# Reading an antibody interface one mutation at a time

The target is the bacterial nucleoid-associated protein EOP11_16535.

Target sequence: MRRGGGGGGGGMGNMQQLMQQAKQMQQKMEQMQAELATKTVEGAAGGGAVKAVVSGKQELISLVIAPEALEGADAEMLSDMVKGAVNEALRKSLELQNSMMGGAMGGMSLPPGLF

Starting antibody Fv, with heavy and light chains each numbered sequentially: VH: EVQLQESGPSLVKPSQTLSLTCSVTGDSITSHFWSWIRKFPGNKLEYMGYIAQGGSTDYHPSLKSRISITRDTSKNQYYLQLNSVTTEDTATYYCARDRFDYWGQGTSVTVSS VL: DIVLTQSPATLSVTPGDSVSLSCRASQSIYKLLHWYQQKSHESPRLLIKYATRLESGIPSRFSGSGSGTDFTLSINSVETEDFGMYFCQQVYENPYTFGGGTKLEIK

Computed backbone of the complex, before any changes:
Amino acid sequence: MRRGGGGGGGGMGNMQQLMQQAKQMQQKMEQMQAELATKTVEGAAGGGAVKAVVSGKQELISLVIAPEALEGADAEMLSDMVKGAVNEALRKSLELQNSMMGGAMGGMSLPPGLF
Amino acid sequence: EVQLQESGPSLVKPSQTLSLTCSVTGDSITSHFWSWIRKFPGNKLEYMGYIAQGGSTDYHPSLKSRISITRDTSKNQYYLQLNSVTTEDTATYYCARDRFDYWGQGTSVTVSS
Amino acid sequence: DIVLTQSPATLSVTPGDSVSLSCRASQSIYKLLHWYQQKSHESPRLLIKYATRLESGIPSRFSGSGSGTDFTLSINSVETEDFGMYFCQQVYENPYTFGGGTKLEIK
Repeated sequence: MRRGGGGGGGGMGNMQQLMQQAKQMQQKMEQMQAELATKTVEGAAGGGAVKAVVSGKQELISLVIAPEALEGADAEMLSDMVKGAVNEALRKSLELQNSMMGGAMGGMSLPPGLF
Repeated sequence: EVQLQESGPSLVKPSQTLSLTCSVTGDSITSHFWSWIRKFPGNKLEYMGYIAQGGSTDYHPSLKSRISITRDTSKNQYYLQLNSVTTEDTATYYCARDRFDYWGQGTSVTVSS
Repeated sequence: DIVLTQSPATLSVTPGDSVSLSCRASQSIYKLLHWYQQKSHESPRLLIKYATRLESGIPSRFSGSGSGTDFTLSINSVETEDFGMYFCQQVYENPYTFGGGTKLEIK
């Protein structure tokens, strides 16, 4: 490529740098998404009577209800416990995602001329 | 039979870090949530937080800035670290399994200069 | 935080008496309350789980009742081994707070 000199040649070089940075960022994001999918976090309600496991991609993996939680419980009480356990796990999943995204984004920068 | 045993120093100076170990036998620490609870002079119990079977934690809001609960699954142990202690952290510390059916015997910790 | 208020603070009884200990929650916790016994120099011992379920190995003279905000631990015919501290704990939401305790002592 002979477009690297003078005032007219810099545009092609800048475009190549931008595309390469975008590709590196995409690769980092794909690696991060794959890693998040393999990690899990947990939430609980009722002192462990209901336990939820959620992936780093905020997918519910398992929900375990102790038999004692079913005795004397109505649907509203059980629903509240399930909601509490799942929401705690989802909150932890978001915290995990934010922590890992912060590390991944730190290695990338955009050229000033892009804006 | 499931057994929990606390260990660590009985005396810690103010501003230092309190570090305790809970050793678990008869159960795998990757199968349950594991808690730390403390009892102050005057018989007040305080729930401090837990570590889940996958390693995630949840803490009492008042302790969140200075507490850490960790584990070593190869040793079947979990740990409490409490930073920047004061005399108000003087207590008996207990480890306990989820649903609170098994407790350690407790370890007395005094924070004093 | 959910506040649990136990009453009375101290209960003096003669072996053979039947007694009731109260725990009141600052908001509804359904039946998500545990009762513990703690003797001097011992760890807490789970007696009753989920307000009414007797834990395995606990004598049948212990029983629990209540739901919502008002809970009771009952001991029919207190024995000398029953003296000590009794705590309630809510297991509805973290932090899983405890009551201030009731001391059961011999008269």

Every structure and binding effect described here is a computer prediction, not a measurement.

## The heavy chain's CDR-H1 and CDR-H2

What does heavy S31R, in CDR-H1, do to the starting design? Predicted binding is essentially unchanged. The serine only grazes target K51, and the much longer arginine does the same. Elsewhere, light R53 picks up a hydrogen bond to the backbone of target E71, with no evident benefit. Position 31 seems too peripheral for the new charge to matter. The starting design remains the template, the best design so far and the one on which the next step is made.

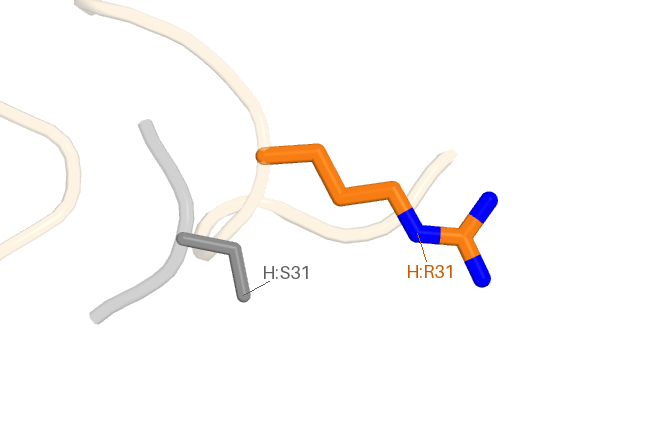
Heavy S31R, with no target residue near enough to draw; in the close-ups the old side chain is gray, the new one orange and target residues blue. Each close-up shows one of several predicted models, with close polar atoms joined by dashes; the text counts only contacts that most of the models share.

How does arginine fare two positions along, in heavy F33R? The mutation brings a predicted loss. F33 lies against target A44 and K51, both in strands, whereas the arginine variant cannot be placed on the target with confidence. A flat, nonpolar ring is well suited to covering a small residue such as alanine and the hydrocarbon stem of a lysine. Arginine probably gives up that fit while bringing a positive charge close to K51. The template keeps F33.

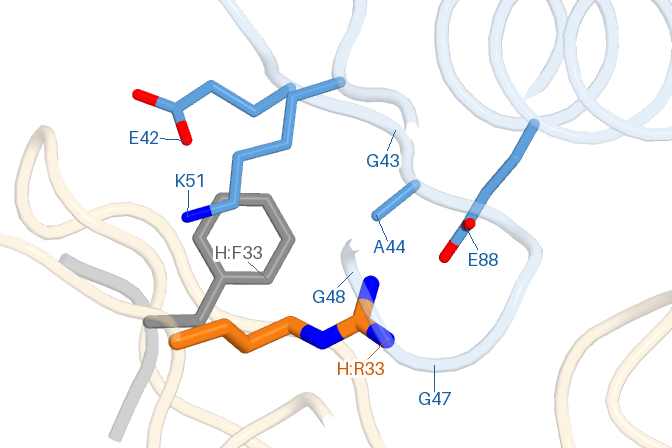
Heavy F33R, shown with target E42, G43, A44, G47, G48, K51 and E88.

What happens in CDR-H2 with heavy S56L? A loss is predicted. The serine hydrogen-bonds to target E42 and K92, and with leucine the model finds no reliable binding arrangement. Leucine has no hydroxyl to offer these charged side chains, so a likely reading is that it removes the bonds and supplies nothing in their place. The serine stays.

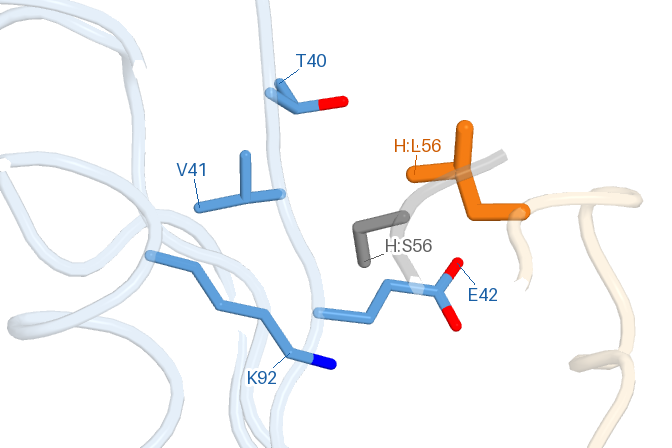
Heavy S56L, shown with target T40, V41, E42 and K92.

What is the effect of heavy F33V, which puts a small hydrophobic residue in CDR-H1? The result is a large predicted loss. How this variant would sit on the target is uncertain, so only the old contacts can guide an explanation. Valine is short and branched, and presumably cannot span target A44 and K51 as the ring does. Together with F33R, this suggests that the site needs a broad packing surface and that hydrophobicity alone is not enough. The mutation is dropped.

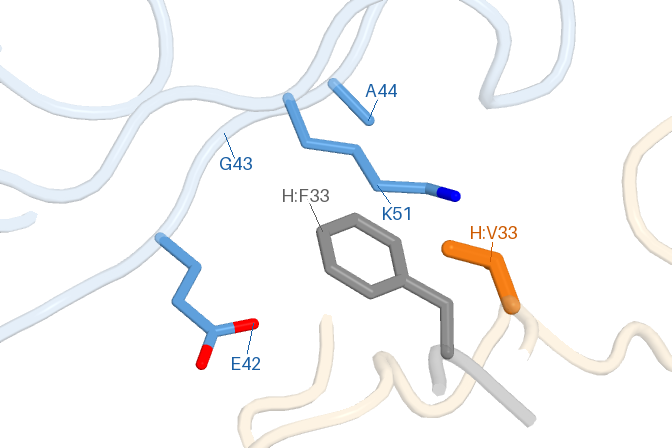
Heavy F33V, shown with target E42, G43, A44 and K51.

## The light framework, CDR-L3 and CDR-H1

Does it matter which basic residue occupies the framework position changed by light K49R? The prediction is about level with the template. The lysine forms a salt bridge with E68, in a target helix, while the arginine makes only glancing contact with it. Keeping a charge evidently does not guarantee keeping its geometry. Since the bridge goes at no clear cost, it may contribute little. The template is unchanged.

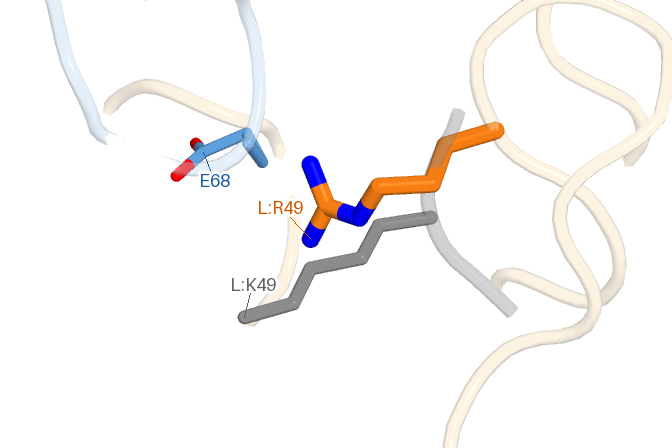
Light K49R, shown with target E68.

What comes of light N94H, in CDR-L3? This step gives a predicted gain. Neither the asparagine nor the histidine holds a steady contact with the target, and the new contact appears on the other chain, where heavy D58 now rests against target K92. The histidine may influence how the neighboring loops settle, but the contacts do not really explain the gain. Light H94 is carried forward in the new template.

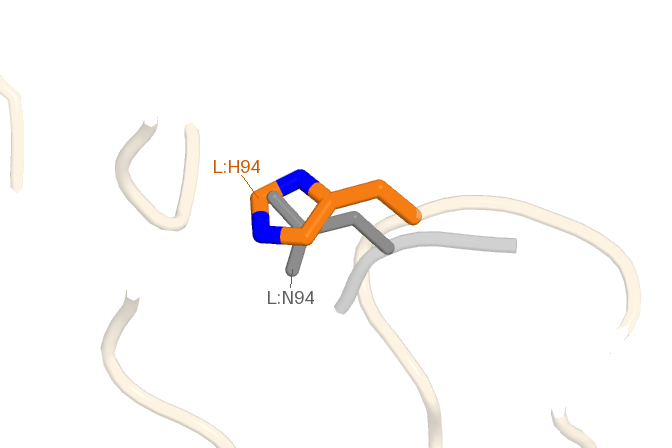
Light N94H, with no target residue near enough to draw.

How does heavy F33R behave now that light H94 is present? On this template it causes a large predicted loss. Here the phenylalanine covers target E42, G43 and A44 along one strand, as well as K51, and the arginine variant again has no dependable placement. Glycine leaves the strand's backbone exposed, making a flat surface that a ring can lie on. A flexible, charged side chain is probably a poor substitute, even with the acidic E42 nearby. F33 is retained.

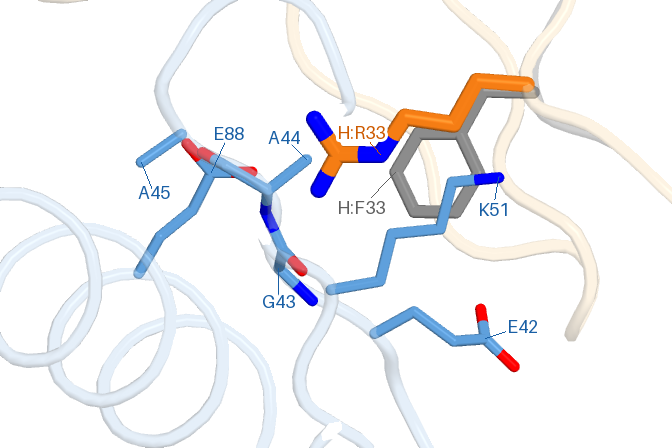
Heavy F33R, with the variant laid onto the earlier design's pose, shown with target E42, G43, A44, A45, K51 and E88.

What follows from shortening a CDR-L3 side chain with light V91A? Predicted binding suffers a large loss. V91 nestles against G46 and G47 in a target loop, and its backbone hydrogen-bonds to theirs. With alanine, the model cannot settle on a convincing complex. Alanine has the same backbone groups, so the difference presumably lies in the side chain: valine's methyl groups may both fill the space beside the glycines and hold the backbone in a bonding position. The template keeps V91.

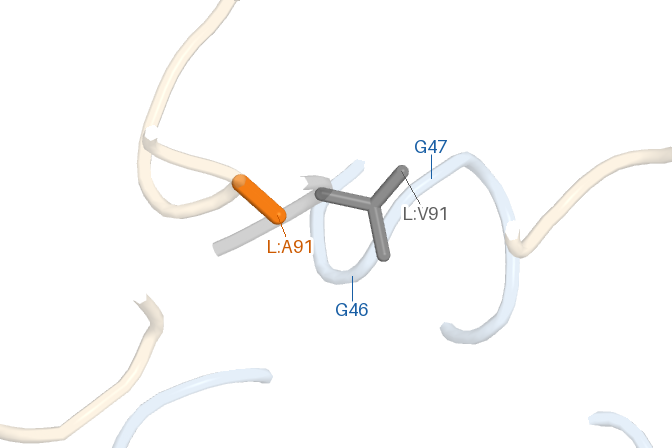
Light V91A, shown with target G46 and G47.

## CDR-H2 and the light-chain loops

What does the bulky mutation heavy S56W do? It comes out roughly neutral in the prediction. The serine touches target V41 and hydrogen-bonds to K92 and to E42, including its backbone. Tryptophan instead leans on target K51, and the binder shifts. Heavy F33 leaves target G43, A44 and K51 for G48, heavy H32 meets target E68, and heavy D58 forms a salt bridge with target K92.

These new contacts seem to make up for the old ones, a compensation not seen with leucine on the earlier template. A similar outcome can therefore conceal a different interface. The template stays as it is, with S56.

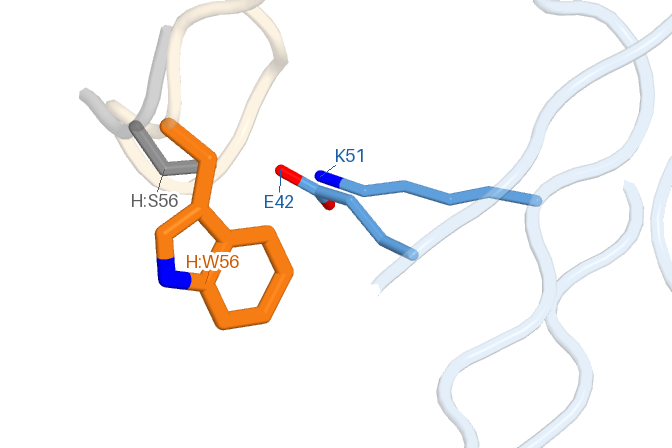
Heavy S56W, with the old binder laid onto the new pose, shown with target E42 and K51.

What is the consequence of removing a single hydroxyl with heavy Y50F, in CDR-H2? A large loss is predicted. The tyrosine hydrogen-bonds to E88 and K92 on a target helix, and without its hydroxyl no trustworthy binding mode emerges. That group can donate a hydrogen bond to glutamate while accepting one from lysine. Because the ring is preserved, the result points to these polar bonds as an anchor of the modelled interface. Y50 stays.

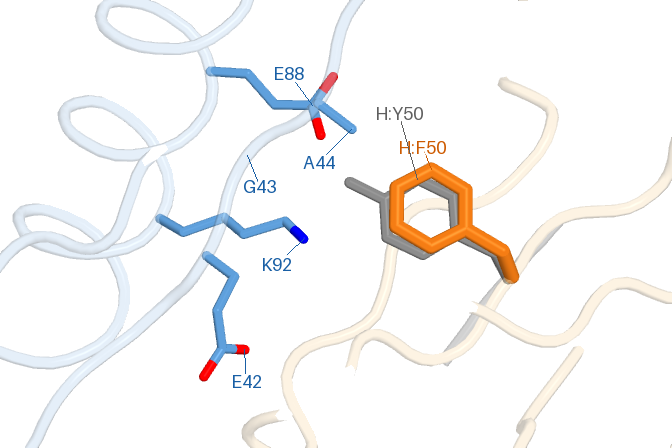
Heavy Y50F, with the variant laid onto the earlier design's pose, shown with target E42, G43, A44, E88 and K92.

How does the design respond to light R53V, in CDR-L2? There is little predicted change. The arginine lies along target E68 and E71, hydrogen-bonding to the backbone of E68 and forming a salt bridge with E71. Valine keeps only the packing against E71, while light Y50 gains contact with target A49. As with light K49R, a salt bridge to this acidic patch appears dispensable, perhaps because water competes well for these charges. The mutation is not adopted.

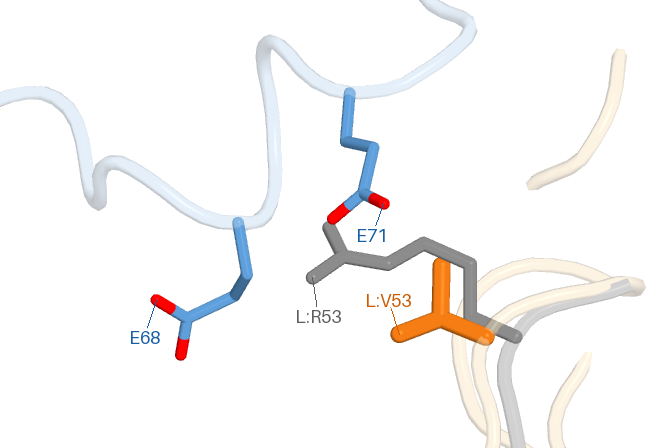
Light R53V, shown with target E68 and E71.

What about enlarging the CDR-L3 side chain with light V91W? The outcome is a large predicted loss. Valine's close fit and backbone bonds to target G46 and G47 give way to a complex that cannot be modelled with confidence. Tryptophan is probably too big to let the two backbones approach. With alanine also disfavored, the position seems to call for something close to valine in size and shape, and the template keeps it.

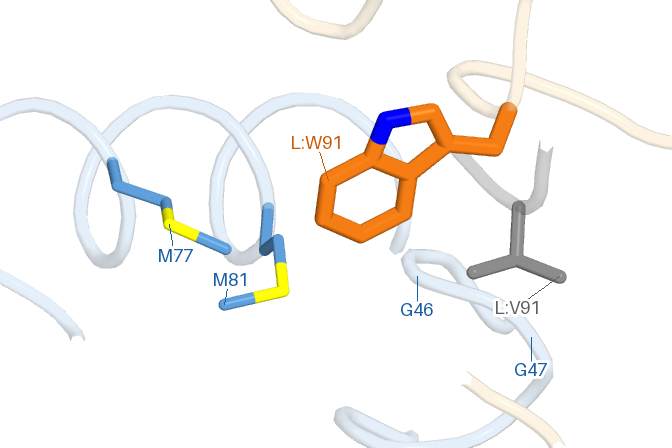
Light V91W, shown with target G46, G47, M77 and M81.

## The heavy and light CDR3 loops and CDR-H2

What happens when heavy R99G removes a side chain from CDR-H3? The model predicts a gain. The arginine presses against target G48 and makes a salt bridge with target E68. Glycine gives up these contacts and forms a backbone-to-backbone hydrogen bond with target G47, while heavy Y50 now also packs against target E88. One plausible explanation is that a long side chain crowds the target's glycine loop, costing more than its salt bridge returns. Heavy G99 joins light H94 in the template.

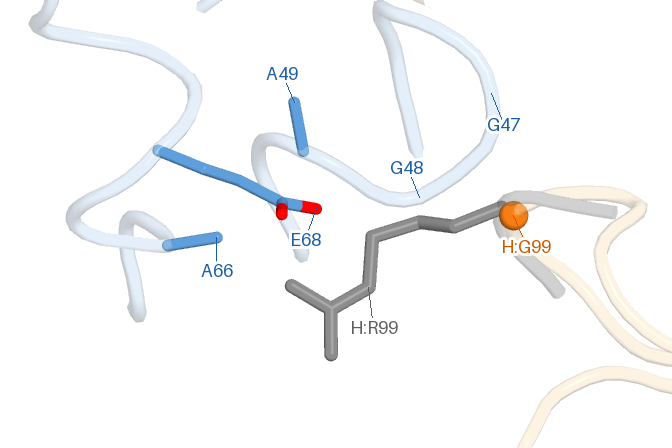
Heavy R99G, shown with target G47, G48, A49, A66 and E68.

What does heavy Q53A, in CDR-H2, change? Predicted binding holds about steady. In this template the glutamine only brushes target E42 and K51, and alanine still brushes E42. A side chain so loosely engaged probably has little to lose by being shortened. The template retains Q53.

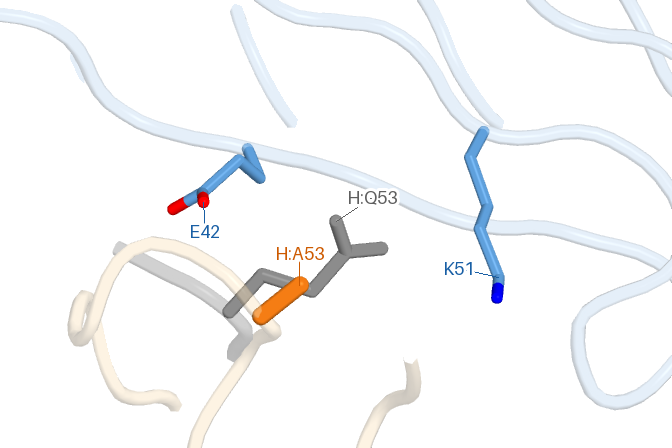
Heavy Q53A, shown with target E42 and K51.

How does heavy G99S compare with the glycine now in CDR-H3? It yields a predicted gain. The glycine's backbone bond to target G47 disappears, and serine hardly reaches that residue. Elsewhere, heavy Y50 gains a hydrogen bond to the backbone of target E42, and light R53 gains one to the backbone of target E68. Against that, light Y30 loses its hydrogen bond to target D80, and heavy D58 comes near the like-charged target E95.

These mixed changes give no clear explanation, though they suggest the G47 bond is not what makes a small residue preferable here. Serine may avoid arginine's crowding while leaving the loop less floppy than glycine does. The template now carries heavy S99.

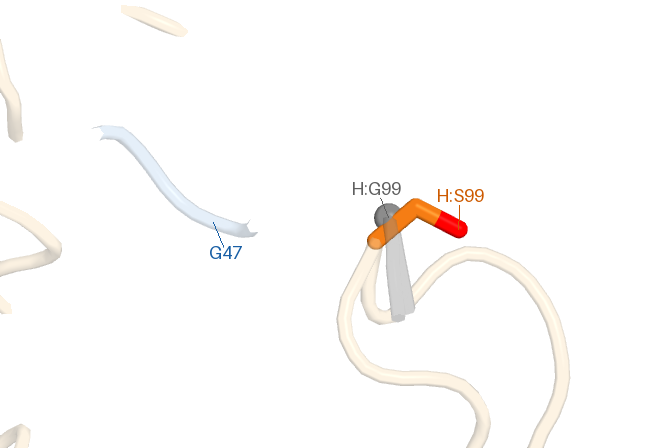
Heavy G99S, shown with target G47.

What results from light Y92R, in CDR-L3? A gain is predicted. The tyrosine packs against and hydrogen-bonds to D80, in a target helix. Arginine preserves the packing and forms a salt bridge with D80, although it also sits near the positive target K83. Light H94 acquires a hydrogen bond to the backbone of target A44, and light R53 loses one to the backbone of target E71. The charge pairing with D80, possibly helped by the new H94 bond, seems to outweigh any repulsion from K83. Light R92 is kept.

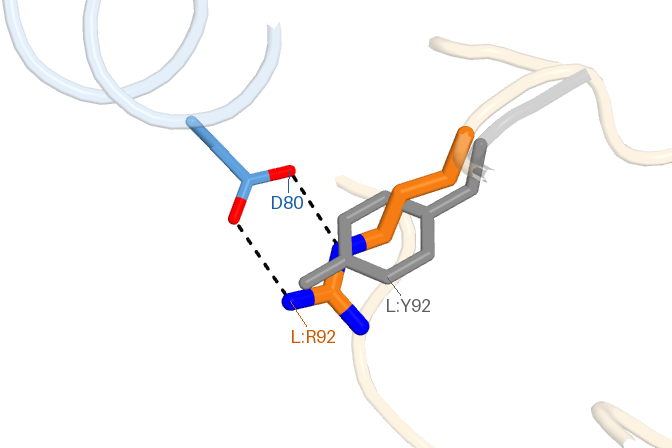
Light Y92R, shown with target D80.

## The whole interface

The best design combines light N94H, light Y92R and heavy R99S, the last reached by way of glycine. It shows a large predicted gain over the start, and its interface is modelled with confidence. In this complex light H94 engages the target directly, packing against and hydrogen-bonding to A44 and E88.

Final sequence: VH: EVQLQESGPSLVKPSQTLSLTCSVTGDSITSHFWSWIRKFPGNKLEYMGYIAQGGSTDYHPSLKSRISITRDTSKNQYYLQLNSVTTEDTATYYCARDSFDYWGQGTSVTVSS VL: DIVLTQSPATLSVTPGDSVSLSCRASQSIYKLLHWYQQKSHESPRLLIKYATRLESGIPSRFSGSGSGTDFTLSINSVETEDFGMYFCQQVREHPYTFGGGTKLEIK

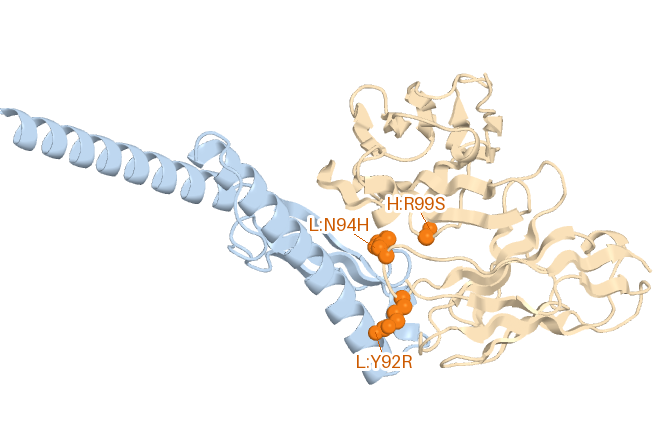
The whole final complex, with the target pale blue, the binder pale orange and the side chains that differ from the start as orange spheres.

The predictions favor a binder that fits closely against the target's strand and glycine loop from E42 to G47. That means a flat aromatic ring at heavy 33 to cover E42 through A44 and K51, and a valine-sized side chain at light 91 against G46 and G47. Heavy 50 needs its tyrosine hydroxyl for target E88 and K92, and serine at heavy 56 suits target E42 and K92 in this pose. A small residue is preferred at heavy 99, with serine the best of those tried, as are histidine at light 94 and arginine at light 92, opposite target D80.

The predictions argue against arginine or valine at heavy 33, phenylalanine at heavy 50, leucine at heavy 56, and either alanine or tryptophan at light 91. Heavy 31 and 53 and light 49 and 53 tolerate the mutations tried. Individual salt bridges to target E68 and E71 appear to count for little, so they are not worth pursuing at the expense of a close fit around the glycine loop.